# Mutational analysis of a minibinder against a Ferrimonas balearica DUF2845 protein

The target is a DUF2845 domain-containing protein from Ferrimonas balearica: MLLLTLLTFPAASYQKTLPSVRCGTHLIRIGDSLSALKRVCGKPLAIDSAGQQGKDYSYQFGRSGAITLIRVKQHRVTRIVMVR

The starting design is a 94-residue minibinder: HLPPLSEEELEELERRLRAAEREFVREAKEFLRREESGESAKEPPEERNRRFGAVLGLFRFFSENVDYVPQLEEPKREMQMLRIRVAKYPVNSQ

This is the structural model for those sequences.
Amino acid sequence: MLLLTLLTFPAASYQKTLPSVRCGTHLIRIGDSLSALKRVCGKPLAIDSAGQQGKDYSYQFGRSGAITLIRVKQHRVTRIVMVR
Amino acid sequence: HLPPLSEEELEELERRLRAAEREFVREAKEFLRREESGESAKEPPEERNRRFGAVLGLFRFFSENVDYVPQLEEPKREMQMLRIRVAKYPVNSQ
């Protein structure tokens, strides 16, 4: 007898890896330079060490509260993650 | 353009916001402690995911409602700093 309603949390999309993100009218993509990132997206909310993976630049685009983490290693964007 | 709330509704909302702030700080600090100590690697992934989701959900609730209680904007900024630290860790990479 299997009466358990599985109260499973859906595989929630707390984090989503993206190939690109929009900063205003411009797009930042994997492979873009750090200088392009700073020029296009402006000042980050925070810059944190990612150890051997470089640094994580945190942004908040828009008013939704979502945080975008842009990882930079050797002056190139290597990973973009949106956290909701 | 905030929908108006009665005095009783505002008092209840503020109580819920302050409770959410306390719970957020507790969950965020515990998440970070477990990650930084390596303890999280010894736990079922479900507990790690629950704590991560609680942190994000409590912040979402807080940030969606804080405009009703402007005194809580400074606490919100402090919470955001912890949220950024938590957000760095992969939890649902699927």
């Amino acid at each position: 007898m299997l009466l358990l309603t599985l109260l499973t949390f859906p595989a929630a999309s707390y984090q989503k890896t993206l190939p690109s993100v929009r900063c205003g009218t411009h797009l930042i993509r994997i492979g873009d330079s750090l200088s392009a990132l700073k020029r296009v997206c402006g000042k980050p909310l925070a810059i944190d060490s990612a150890g051997q993976q470089g640094k994580d630049y945190s942004y908040q685009f828009g008013r939704s509260g979502a945080i975008t983490l842009i990882r930079v290693k050797q002056h190139r964007v290597t990973r973009i993650v949106m956290v909701r | 353009h905030l929908p108006p709330l009665s005095e009783e509704e505002l008092e209840e909302l503020e109580r819920r916001l302050r409770a959410a702030e306390r719970e957020f700080v507790r969950e965020a600090k515990e998440f970070l402690r477990r990650e930084e100590s390596g303890e999280s690697a010894k736990e079922p992934p479900e507990e790690r995911n629950r704590r991560f989701g609680a942190v994000l959900g409590l912040f979402r609730f807080f940030s969606e409602n804080v405009d009703y209680v402007p005194q809580l904007e400074e606490p919100k900024r402090e919470m955001q700093m912890l949220r950024i630290r938590v957000a760095k860790y992969p939890v649902n990479s699927q």

The site consists largely of strands, where hydrophobic target residues (Leu45, Ile67, Leu69, Val81, Val83) lie alongside charged ones (Asp48, Asp56, Arg71, Arg79). Several loops and a helical segment bearing Ala11 and Tyr14 complete it. All structures and binding outcomes here are predictions from a modelled interface, not measurements. The starting design, which the model cannot place reliably on the target, serves as the first working design.

## 1. I84Y, K88W and V91T

The mutant combining I84Y, K88W and V91T in binder helix 3 is predicted to impair binding. It gains two bulky aromatic rings, loses a positive charge and makes position 91 more polar. Neither version docks convincingly, so no contact explains the loss, and no single mutation can be blamed.

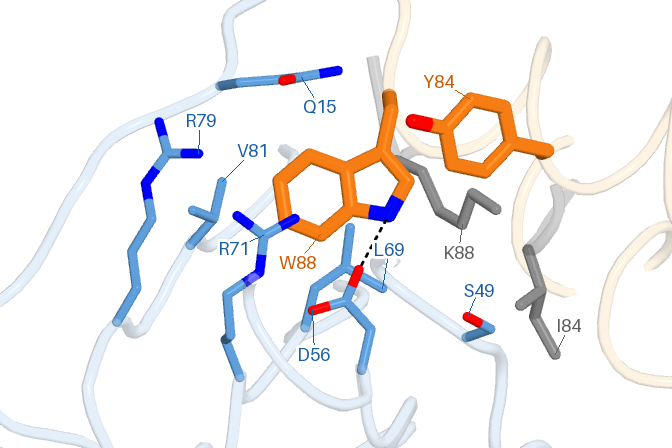
K88W and I84Y, with old side chains in gray, new ones in orange, and target residues including Asp56, Leu69 and Arg71 in blue. Only one of the repeated predictions is pictured each time, with dashes for its possible hydrogen bonds; the discussion ignores those that don't recur across predictions.

## 2. Y89E

With Y89E, the design is less likely to bind, by the model. An aromatic ring in helix 3 gives way to a carboxylate. Either the lost surface or the added charge could matter, but the binding geometry is too uncertain to tell.

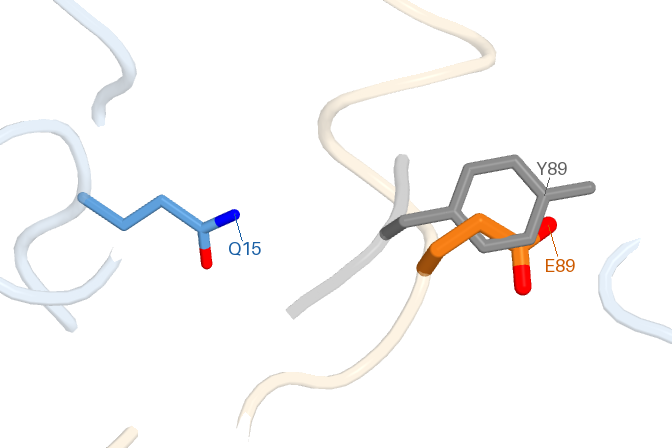
Y89E, shown with target Gln15.

## 3. I84V

I84V is predicted to destabilize the complex. Valine retains the branching of this helix 3 residue but is one carbon smaller. Isoleucine's extra hydrophobic reach may be useful, although there are no dependable contacts to confirm this.

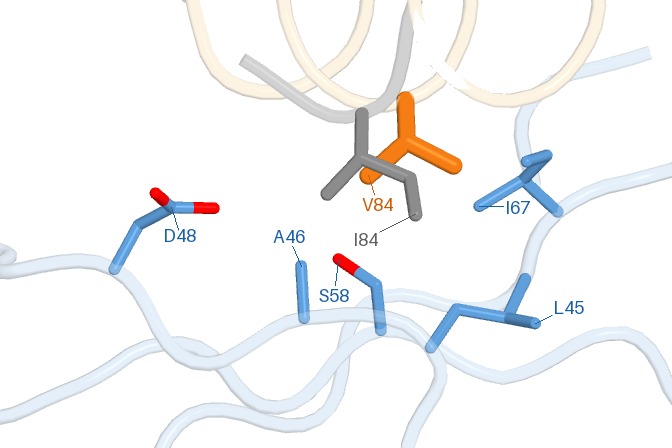
I84V with target Leu45, Ala46, Asp48, Ser58 and Ile67.

## 4. F52L

In helix 2, F52L is predicted to impair binding. Leucine is also hydrophobic, so the result may reflect a preference for the size or flat face of phenylalanine. The binder's placement remains unresolved.

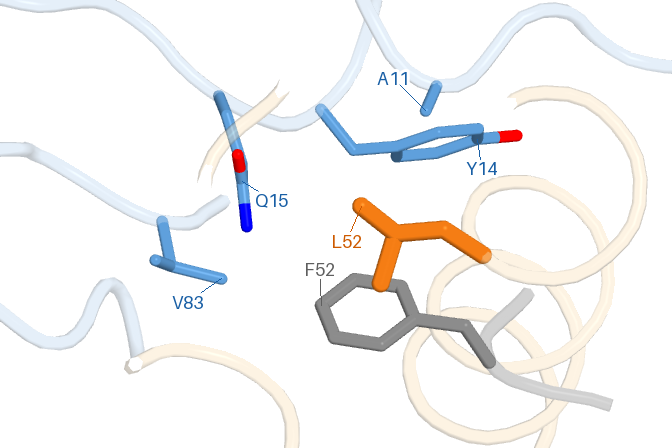
F52L with target Ala11, Tyr14, Gln15 and Val83.

## 5. V91Q

V91Q leaves predicted binding essentially unchanged and is not carried forward. The helix 3 side chain becomes longer and polar, but without a defined interface this says little about what the position tolerates when bound.

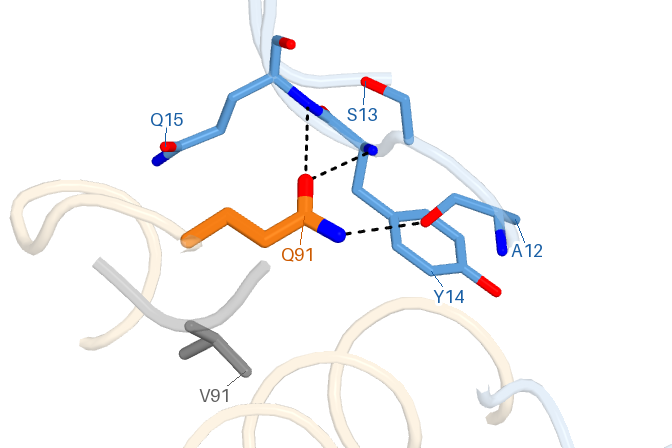
V91Q with target residues Ala12 through Gln15.

## 6. K88N

The model finds the K88N mutant less likely to bind. A long, positively charged side chain in helix 3 becomes a short, neutral amide. Charge or reach may count here, though neither residue has an identifiable target partner.

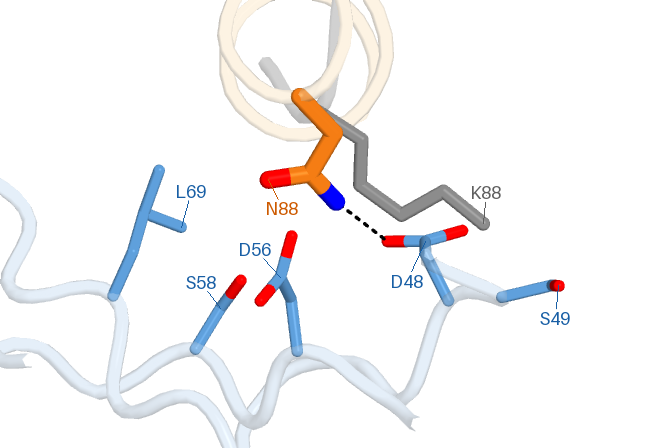
K88N with target Asp48, Ser49, Asp56, Ser58 and Leu69.

## 7. L56D, Q80E and R83G

Together, L56D in helix 2 and Q80E and R83G in helix 3 are predicted to destabilize the complex. All three make the binder more negative, and aspartate and glycine are poor helix formers. These are possible causes only, since the mutations come together and the docking is uncertain.

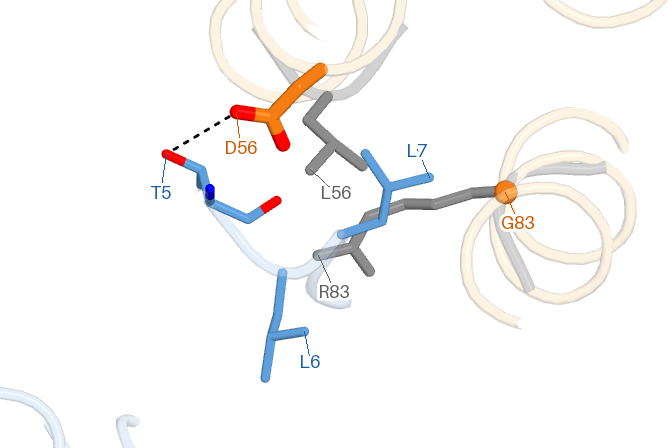
L56D and R83G with target Thr5, Leu6 and Leu7, the old binder superimposed on the new pose.

## 8. F52L, R60K and A87I

Combining F52L and R60K in helix 2 with A87I in helix 3 is predicted to impair binding. Position 60 keeps its charge, while position 87 gains branched bulk. No reliable interface emerges, and because F52L is unfavorable alone, the other two mutations cannot be judged.

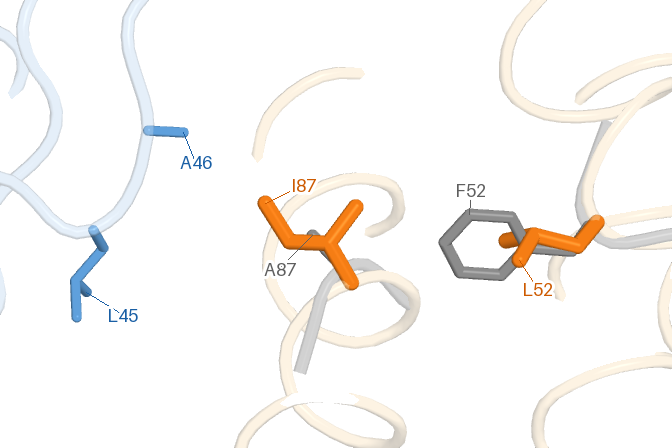
A87I and F52L with target Leu45 and Ala46, the old binder overlaid on the new pose.

## 9. L56M

The L56M mutant is about as likely to bind as the working design, by the model, and is not adopted. Methionine preserves the hydrophobicity and approximate size of this helix 2 leucine, which is consistent with a neutral result. Its contacts cannot be assigned.

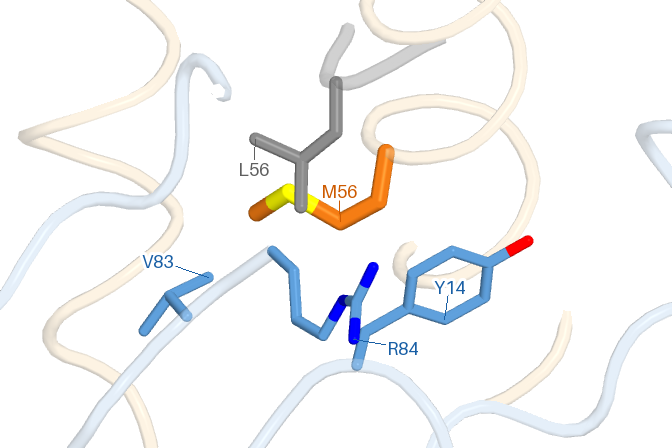
L56M with target Tyr14, Val83 and Arg84.

## 10. F52N, R60L and Q80N

The set F52N, R60L and Q80N is predicted to destabilize the complex. Helix 2 loses an aromatic ring and a positive charge, and an amide in helix 3 is shortened. The result fits a preference for binder Phe52, but does not isolate it, and the bound orientation is still undefined.

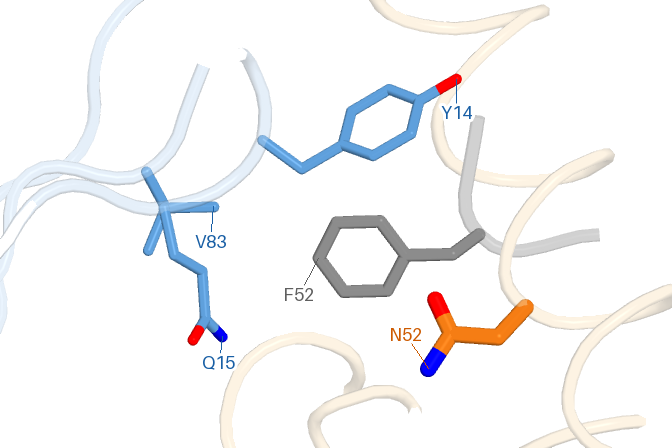
F52N with target Tyr14, Gln15 and Val83.

## 11. N92Y

N92Y makes the design less likely to bind, by the model. Near the end of helix 3, a compact amide that can donate and accept hydrogen bonds becomes a large phenol. No trustworthy contacts are available to account for the penalty.

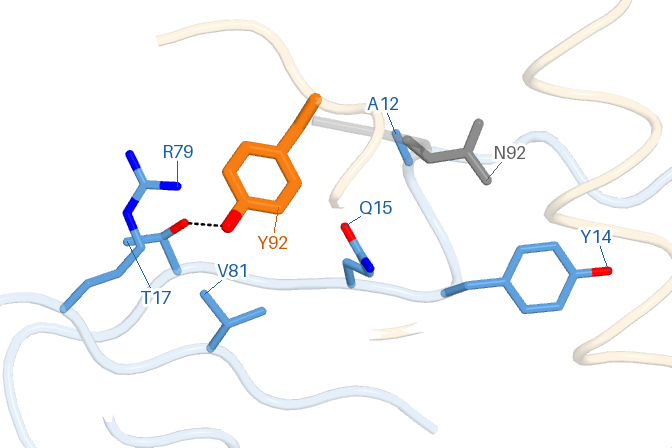
N92Y with target residues including Tyr14, Gln15, Arg79 and Val81.

## 12. G53V

G53V is predicted to impair binding, so the starting sequence remains the working design. Valine adds a branched side chain where helix 2 has none. It might obstruct a close approach to the target, but with neither version placed securely, this is conjecture.

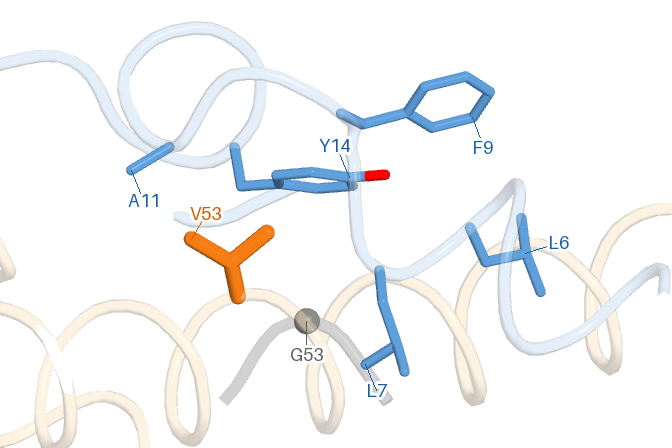
G53V with target Leu6, Leu7, Phe9, Ala11 and Tyr14.

## 13. N49D, K88R and P90V

The mutant combining N49D, K88R and P90V is predicted to improve binding and becomes the working design. Unlike its parent, it takes up a well-defined position on the target. In helix 2, binder Asp49 rests against target Phe9 and Pro10 and hydrogen-bonds to the backbone of Ala11. Binder Val90, in helix 3, also touches that alanine.

Binder Arg88 lies against target Asp48, Asp56 and Leu69, forming a salt bridge with Asp56 and a hydrogen bond to the Ser49 backbone. Its guanidinium group, able to donate several hydrogen bonds, plausibly suits this acidic patch despite the nearby positive charge of target Arg71. Removing proline may also make helix 3 more regular. The gain belongs to the set, as none of these mutations is tested alone.

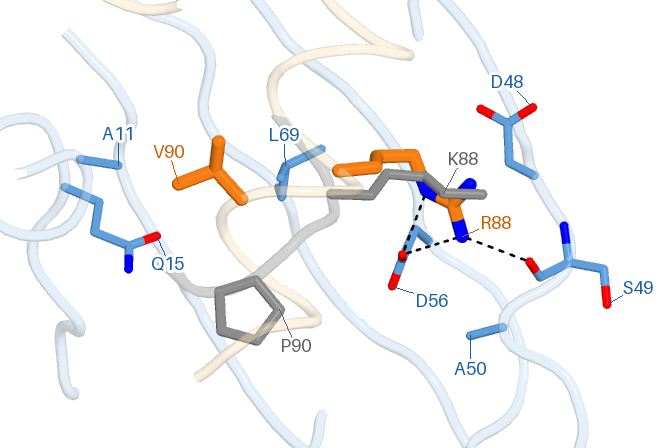
K88R and P90V with target residues including Ala11, Asp48, Ser49, Asp56 and Leu69.

## 14. M81L

M81L in helix 3 is predicted to stabilize the complex and is carried forward. Binder Met81 sits against target Leu45, whereas Leu81 only grazes it, so the local contact does not explain the gain. Farther along the helix, binder Asn92 acquires a hydrogen bond to target Arg79. The benefit may therefore be indirect, arising from a small change in how the helix is seated.

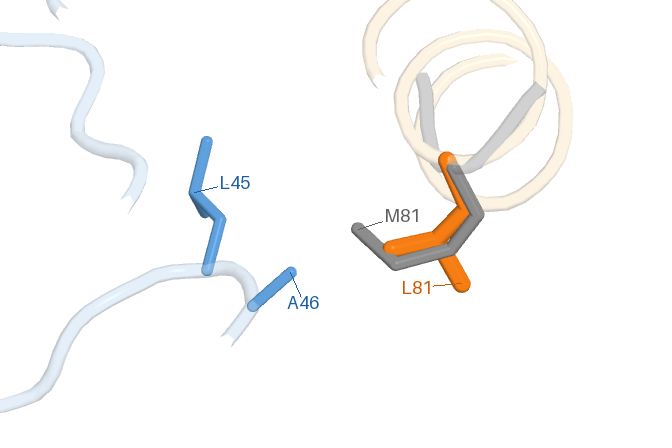
M81L with target Leu45 and Ala46.

## 15. D49V

With D49V, the design is far less likely to bind, by the model, and the working design keeps its aspartate. Binder Asp49 contacts target Pro10 and hydrogen-bonds to the Ala11 backbone. Valine's side chain cannot form that bond and makes no lasting contact with the target. The distant bond between binder Asn92 and target Arg79 also disappears, suggesting that this polar anchor on helix 2 helps to position the whole binder.

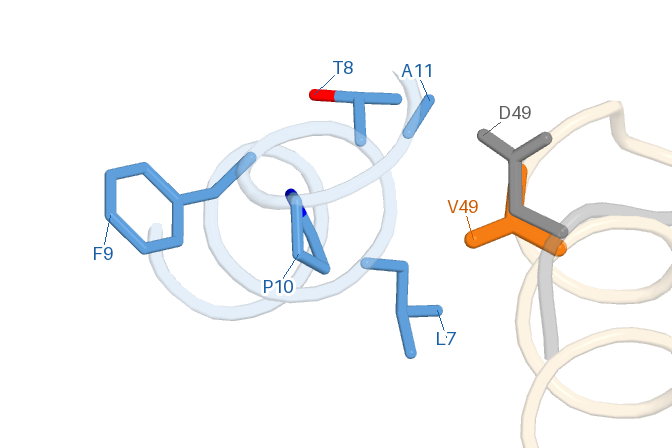
D49V with target residues Leu7 through Ala11.

## 16. R83M

R83M is predicted to improve binding greatly and enters the working design. In helix 3, binder Arg83 contacts target Ile67 and hydrogen-bonds to the backbone of target Gly65, Val83 and Arg84. Methionine gives up those bonds and keeps only the Ile67 contact. Elsewhere, binder Phe59 now meets target Gln60 and Ile67, and binder Asp49 settles against target Ala11.

A plausible reading is that methionine avoids the cost of partly burying a charge beside Ile67 and lets helix 2 fit more closely. Hydrogen bonds alone can thus be a poor guide to a residue's value.

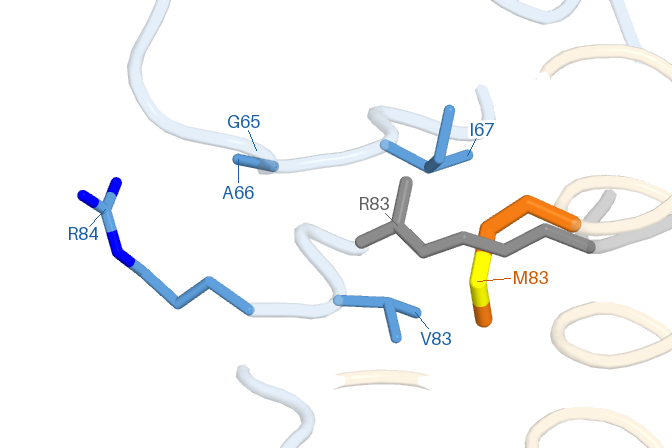
R83M with target Gly65, Ala66, Ile67, Val83 and Arg84.

## The final design and the target's preferences

The best design carries N49D, M81L, R83M, K88R and P90V. By the model, it has a confidently placed interface and is far more likely to bind than the starting design.

Its sequence is: HLPPLSEEELEELERRLRAAEREFVREAKEFLRREESGESAKEPPEERDRRFGAVLGLFRFFSENVDYVPQLEEPKREMQLLMIRVARYVVNSQ

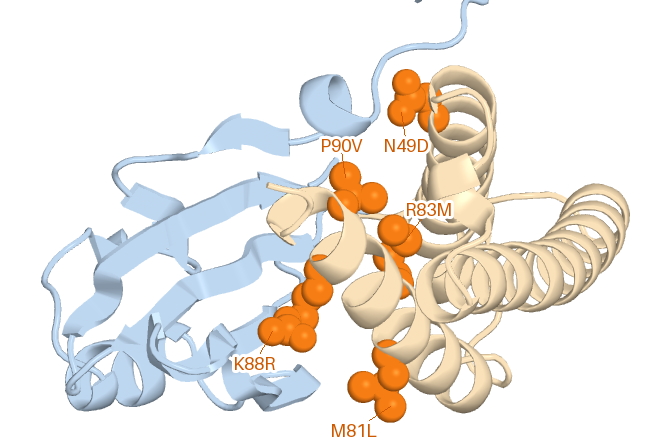
The final complex, with the target in pale blue, the binder in pale orange and side chains that differ from the start as orange spheres.

The predictions favor two helices that share a hydrophobic face flanked by polar anchors. The clearest evidence, from single mutations, supports aspartate at binder position 49, bonded to the target backbone, and uncharged methionine at 83, against target Ile67. Leucine is preferred to methionine at 81. Arginine at 88, paired with target Asp56, and valine at 90 are supported only as part of a combination.

Unchanged residues supply much of the remaining interface. Binder Phe52 and Leu56 cover target Tyr14, binder Ile84 spans target Leu45 and Ile67, and binder Phe59, Ala87 and Val91 extend the hydrophobic surface. Binder Asn92 hydrogen-bonds to target Arg71 and Arg79. Binder Ser63 and Gln80 bond to target Gln60, and binder Asp67 forms a salt bridge with target Arg63, although these three are not tested individually.

The predictions argue most strongly against valine at 49 and arginine at 83. More tentatively, because those comparisons lack a defined interface, they disfavor shrinking binder Phe52 or Ile84, enlarging Gly53 or Asn92, removing the positive charge at 88, and replacing Tyr89 with glutamate.